Interviewer: What is the target?

Designer: An ECF-subfamily sigma-24 subunit of RNA polymerase from Odoribacter, possibly just one domain of it.

Interviewer: And the site?

Designer: A helical surface with both hydrophobic and charged side chains, faced by a two-helix minibinder of 64 residues. Every structure and binding effect we discuss is computed, not measured.

Interviewer: The target sequence is: MLLNNKRFELFFNTYYEPVYLFSLKYVREEPVAQDIAQNVFVRLYEKRENFYAIEKAKSFAYTTAHNLCLNHLRHSQIAQKYISQREEEEEQNCLHEITYQETLRLLSFAISQLPPQTREIIQLGLEGNNNTEIADLLHISVNTVKSMKKSAYRRLREILGKEYTLLILKLLGW

The starting binder is: MSRLERLIEKAFAFFSFDLDSIERFRRENPDDEEGREVAELLLEILQRGMVYLVIYMMEKEDEN

In silico complex, binder last:
Amino acid sequence: MLLNNKRFELFFNTYYEPVYLFSLKYVREEPVAQDIAQNVFVRLYEKRENFYAIEKAKSFAYTTAHNLCLNHLRHSQIAQKYISQREEEEEQNCLHEITYQETLRLLSFAISQLPPQTREIIQLGLEGNNNTEIADLLHISVNTVKSMKKSAYRRLREILGKEYTLLILKLLGW
Amino acid sequence: MSRLERLIEKAFAFFSFDLDSIERFRRENPDDEEGREVAELLLEILQRGMVYLVIYMMEKEDEN
């Protein structure tokens, strides 16, 4: 499936922030992370007709971001001594950072698909509010909060797809 | 550290060995295109497993 201009715009809107946050974790300077993320998407746009699958474009985006981050760190004089030891660990753990950002993205997408009040309840819980506090904030009963959370968790599991659970079990040799 | 960050870090405890194995395979086999495609599929599966585990832990915390 080729990335046309409409599909590229959707891809950009979906993956720009994750790639920016990934880059920021490495370079720790917002302007540098912005420049890296912008450069990644310029390169991806220039090569957009070479991508037949979203997974390939996603892999390209994170790999390119990682390489640009490493190049930036290698040219930094301020942290050269610390970087040589730290970069070996982070190069070996690049997949962990990608997985972290993808976990956040997928969960955020699933939450965004919830009905509005159900979504609000989950978001307030993520902000640290307990059932009683949520009930007070939304002017509903504690039992309603509990019931809507139960429904929300069922819906989240459905959105994320039961077919991937079966595939995982197959690959682990069950 | 936010609730999500804490739960994602806990989920890594269950998958970090598998992620390390995939990373080692990719590093040691740069020219194996078929093997790298399988590694991408396994990564997608593990990422979904991570999300399911985070949701499970959220639900368990909310029940207590």

Each round changes the incumbent, the best design so far. We begin with E5M+R27H+L42I+R48N. What do those binder residues touch?

Designer: L42 meets the target's L171, and R48 its L106 and Y164. E5 only grazes target Y100, and R27 has no lasting contact. The variant scores far below the start, which stays the incumbent. I42 loses L171 and N48 keeps only Y164. Thinner hydrophobic contact may be the cost, but no single change can be blamed.

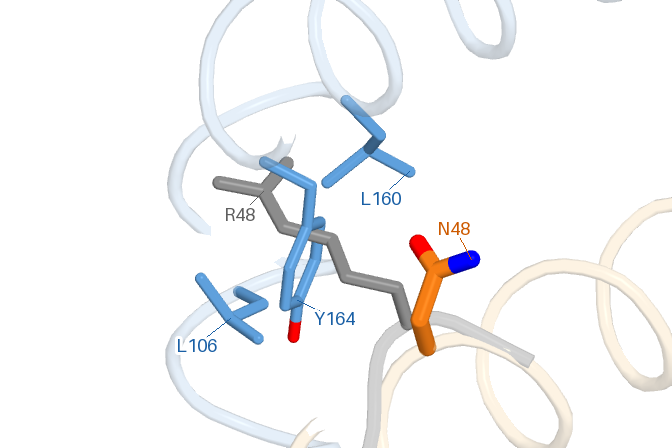
R48N beside target L106, L160 and Y164, with the old side chain gray, the new one orange and target residues blue. Only one of the repeated predictions is pictured each time, with dashes for its possible hydrogen bonds; a bond that most other predictions lack is treated as absent in the text.

Interviewer: What about Y52F, in the second helix?

Designer: Y52 lies against the target's R157 and L160 and hydrogen-bonds to the backbone of R157 and G161. The change is predicted to improve binding and is carried forward. F52 still rests on R157, without the hydrogen bonds. Perhaps they did little to repay the cost of taking a hydroxyl out of water.

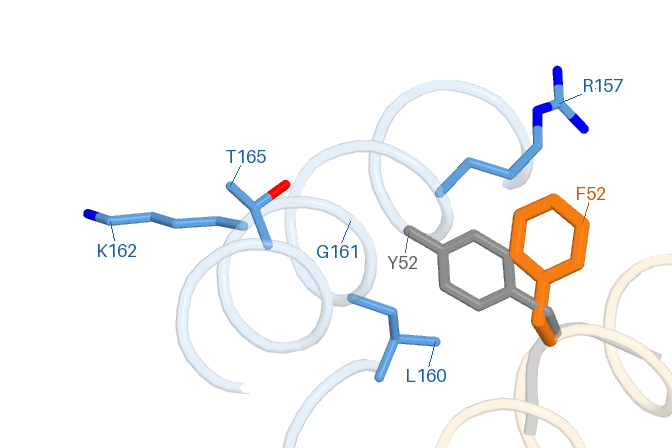
Y52F near target R157, L160 and G161.

Interviewer: Next comes L41A.

Designer: L41 leans on the target's K170 and L171. Alanine scores below the incumbent and is dropped. It reaches only L171, and the binder's neighboring L42 loses its hold on that residue. The larger side chain probably helps cover this hydrophobic patch.

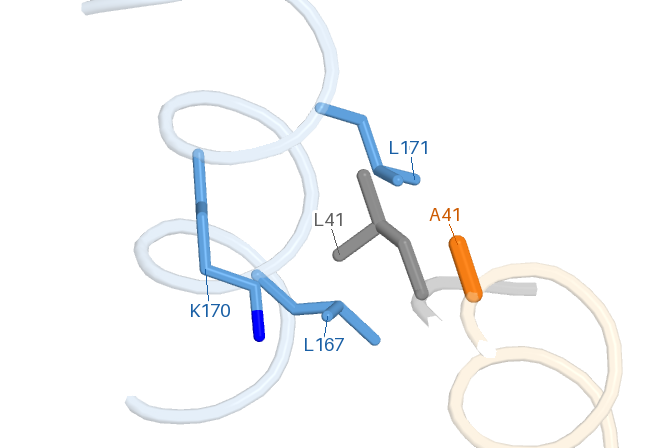
L41A with target L167, K170 and L171.

Interviewer: And I8L, in the first helix?

Designer: I8 sits among target Y100, T103 and L104. Predicted binding is about the same, so isoleucine stays. Leucine keeps Y100 and T103 but misses L104, suggesting some freedom in side-chain shape.

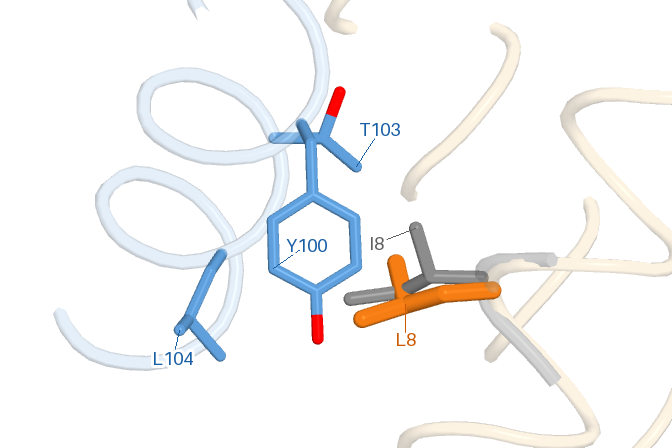
I8L facing target Y100, T103 and L104.

Interviewer: How does F12Q+E44T+R48Y+V51A fare?

Designer: F12 touches target H96, T99 and Y100, while E44 meets target L167 and sits near the like-charged E55. R48 contacts target L106 and L167 and forms a salt bridge with E163, but is close to the positive K58 and R105. V51 touches target T103, L106, L107 and L160.

Together the changes score above the incumbent, and all are kept. Q12 hydrogen-bonds to the backbone of target H96, T44 retains L167, and A51 touches just L107. Y48 spreads across target L106, E163, Y164 and L167. Less charge repulsion and a broad aromatic contact could both help, though the credit belongs to the set.

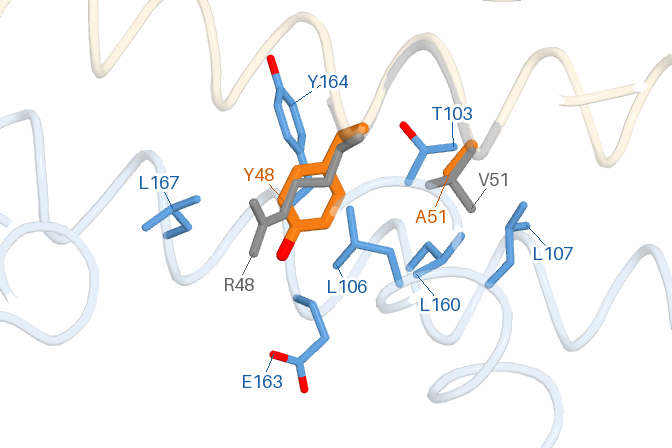
R48Y and V51A among target T103, L106, L107, L160, E163, Y164 and L167.

Interviewer: What happens with F52Y, which restores the tyrosine?

Designer: F52 now lies on target R157 and L160. The variant scores level with the incumbent, so phenylalanine remains. Tyrosine regains the backbone hydrogen bonds and adds target Y164, with no net benefit. Phenylalanine's earlier edge apparently depends on the surrounding residues.

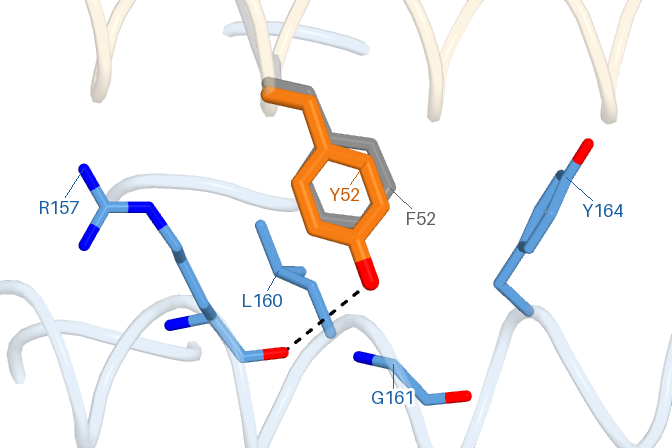
F52Y alongside target R157, L160, G161 and Y164.

Interviewer: Then M58I?

Designer: Binder M58 contacts target L126 and Y153. Predicted binding hardly moves, and methionine stays. Isoleucine reaches the same partners, so a branched aliphatic side chain seems to serve too.

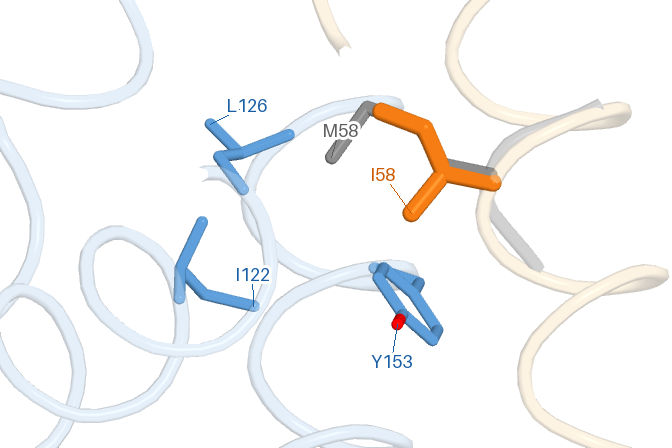
M58I by target I122, L126 and Y153.

Interviewer: What does E40Y do?

Designer: E40 only brushes the target's S59. The change leaves predicted binding much as it was and is not adopted. Tyrosine lies against target E55 and S59 and hydrogen-bonds to the E55 backbone. Those added contacts don't explain the flat result.

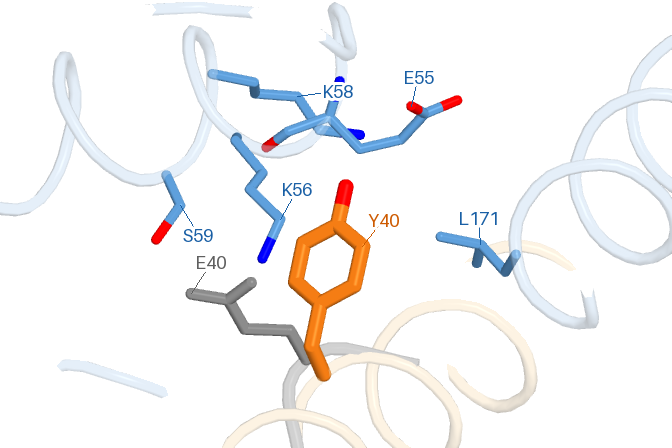
E40Y near target E55, K56, K58 and S59.

Interviewer: And L19I?

Designer: L19, in the first helix, touches target H96 and T99. Isoleucine is predicted to improve binding, and this variant becomes the incumbent. It holds both contacts and adds target L95, plausibly because branching nearer the backbone fits this surface better.

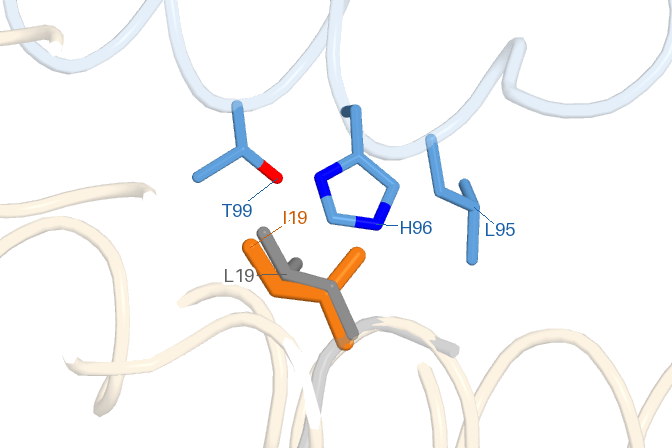
L19I against target L95, H96 and T99.

Interviewer: What about Y48L?

Designer: Y48 covers target L106, E163, Y164 and L167. Leucine is predicted to impair binding, so tyrosine is retained. L48 falls short of L167, and the binder's I45 loses target I168. A ring probably spans this patch better.

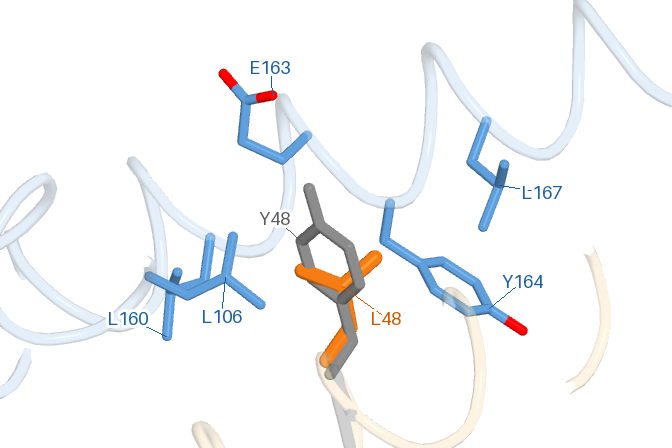
Y48L with target L106, E163, Y164 and L167.

Interviewer: Now M58Y.

Designer: M58 still rests against target L126 and Y153. This variant scores far below the incumbent and is discarded. It has no reliable modelled placement, so I can't describe new contacts. Since isoleucine is tolerated, the tyrosine may be too bulky or too polar.

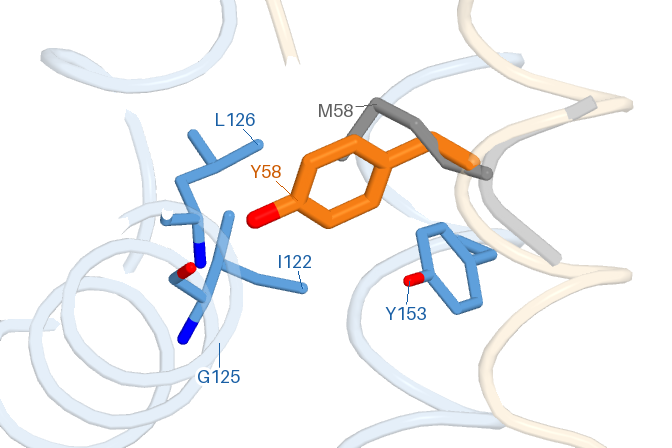
M58Y laid onto the earlier design's pose, near target I122, G125, L126 and Y153.

Interviewer: How about E9K+Q12M+S16K+E59K?

Designer: E9 touches target Y100, Q12 hydrogen-bonds to the backbone of target H96, and S16 skims that histidine. Binder E59 lies on target Y153 and forms a salt bridge with R157. The set is predicted to impair binding severely and is dropped. The binder's position becomes uncertain. Putting lysine opposite R157 is a suspect, but this round can't separate the changes.

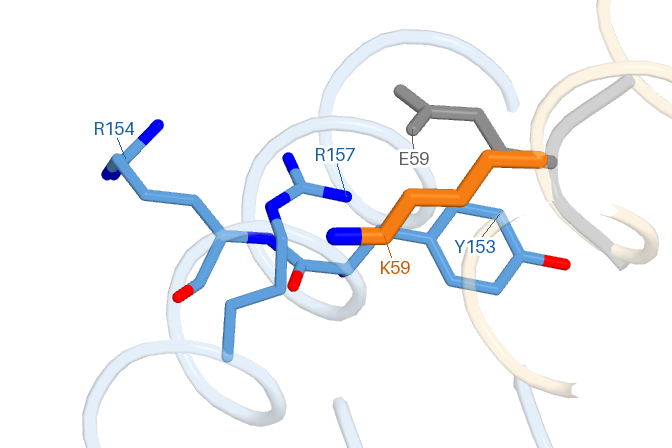
E59K laid onto the earlier design's pose, near target Y153, R154 and R157.

Interviewer: And S16A?

Designer: S16 makes only glancing contact with target H96. The variant scores about even, and serine stays. Alanine is just as marginal a contact, so this position likely contributes little.

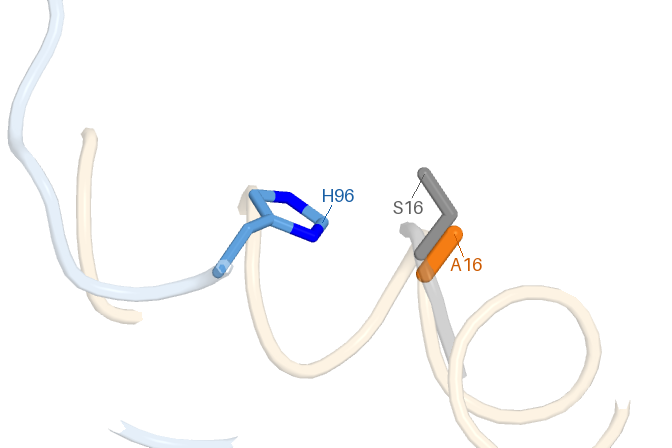
S16A beside target H96.

Interviewer: What does I8L do in the present background?

Designer: I8 now touches target Y100, T103, L104 and L107. Again predicted binding is essentially unchanged, and the incumbent stands. Leucine keeps all but L107. Either hydrophobic shape seems adequate.

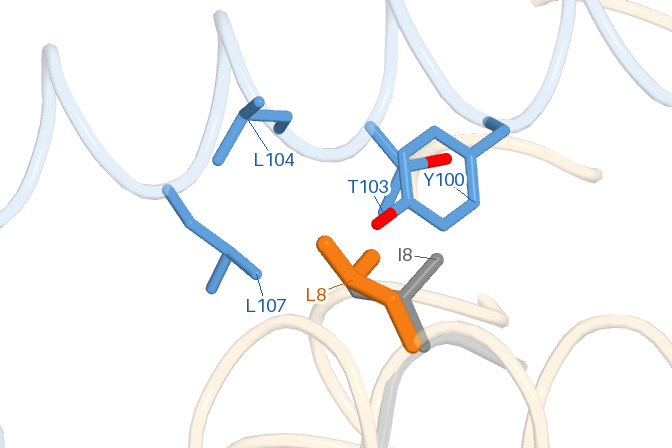
I8L among target Y100, T103, L104 and L107.

Interviewer: Next is R26M.

Designer: R26, in the first helix, rests on target L95. Methionine scores below the incumbent and is left behind. It scarcely reaches L95. Arginine's long carbon stem may cover the leucine while its charged tip stays in water.

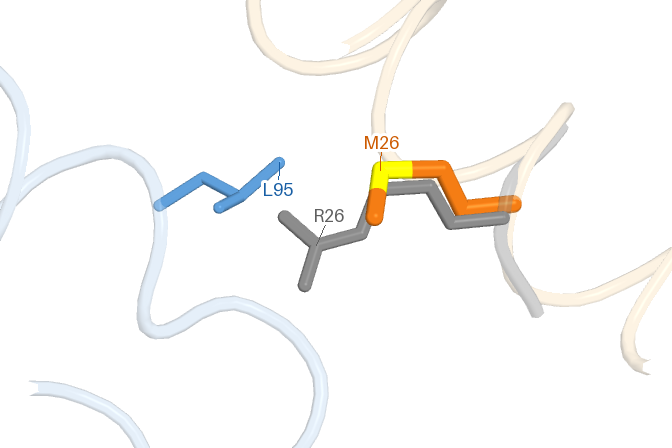
R26M next to target L95.

Interviewer: What about D62Q, near the binder's C-terminus?

Designer: D62 forms a salt bridge with target K149 and a hydrogen bond with Y153. The change is predicted to impair binding, so aspartate stays. Glutamine still touches K149 but makes neither bond, which probably accounts for the drop.

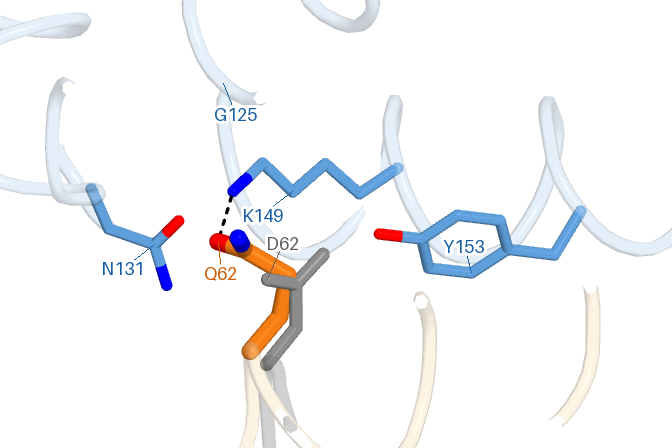
D62Q near target K149 and Y153.

Interviewer: And Y48F?

Designer: Y48 lies across target L106, E163, Y164 and L167. Phenylalanine scores on a par with it and is not adopted. It preserves all those contacts. Taken with the leucine result, this suggests the ring matters and the hydroxyl is optional.

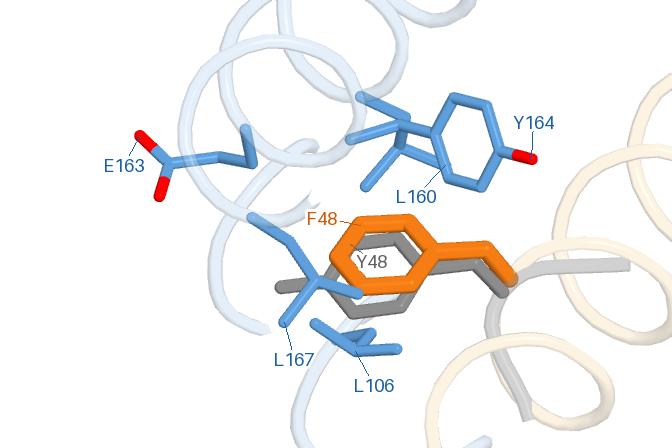
Y48F over target L106, E163, Y164 and L167.

Interviewer: How does E59R fare?

Designer: Binder E59 touches target Y153 and pairs with R157. Arginine scores far below the incumbent and is discarded. No dependable bound arrangement emerges. It presumably trades attraction to R157 for repulsion, consistent with the earlier set containing E59K.

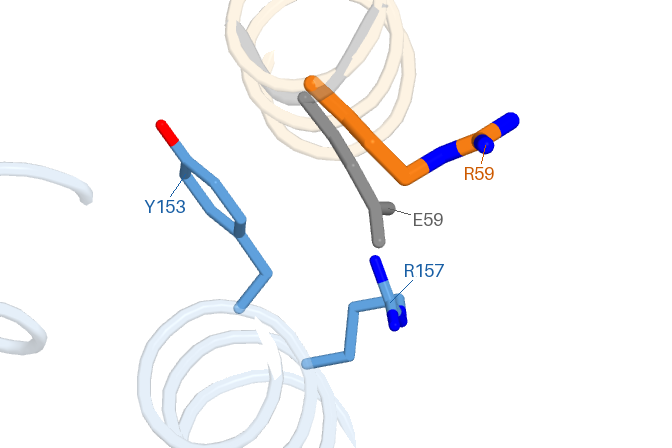
E59R laid onto the earlier design's pose, by target Y153 and R157.

Interviewer: And Q12R?

Designer: Q12 touches target H96 and hydrogen-bonds to its backbone. Predicted binding stays about the same, and glutamine remains. Arginine keeps those interactions, reaches target Y100 and adds a salt bridge with E97. Competition from water may leave that bridge worth little.

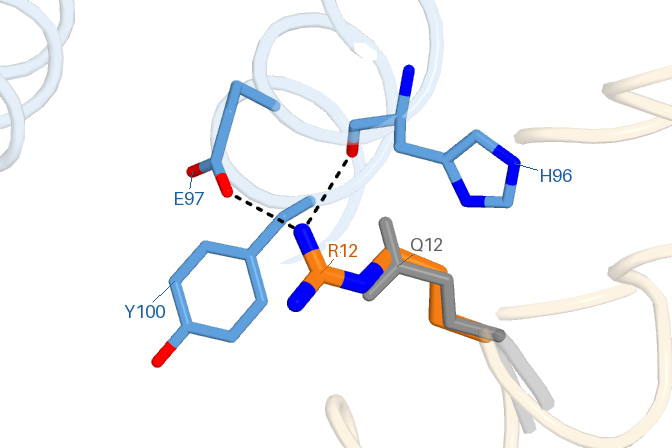
Q12R with target H96, E97 and Y100.

Interviewer: Which design is best overall?

Designer: The one carrying F12Q+L19I+E44T+R48Y+V51A+Y52F. It scores far above the start, and its interface is predicted with confidence.

Its sequence is: MSRLERLIEKAQAFFSFDIDSIERFRRENPDDEEGREVAELLLTILQYGMAFLVIYMMEKEDEN

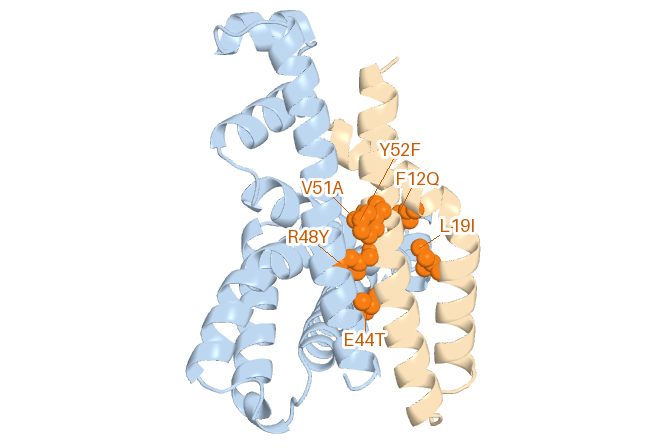
The final complex, with the target pale blue, the binder pale orange and side chains that differ from the start as orange spheres.

Interviewer: So what does this target want from a binder?

Designer: The predictions favor a hydrophobic contact surface with acidic anchors at one end. On the second helix, that means an aromatic ring at 48 over target L106, Y164 and L167, and leucine rather than alanine at 41 against target L171. Position 58 takes methionine or isoleucine against target L126 and Y153. Position 52 takes phenylalanine, with tyrosine comparable in the later background. The anchors are binder E59, opposite target R157, and binder D62, opposite target K149 and Y153.

On the first helix, they favor isoleucine at 19 and arginine at 26, both reaching target L95, and isoleucine or leucine at 8 by target Y100 and T103. Binder positions 12, 16 and 40 accept the single substitutions tried, without gain.

The things to avoid are a positive charge at 59, tyrosine at 58, a neutral amide at 62, and smaller side chains at 26, 41 or 48. An extra hydrogen bond or salt bridge does not by itself promise better predicted binding.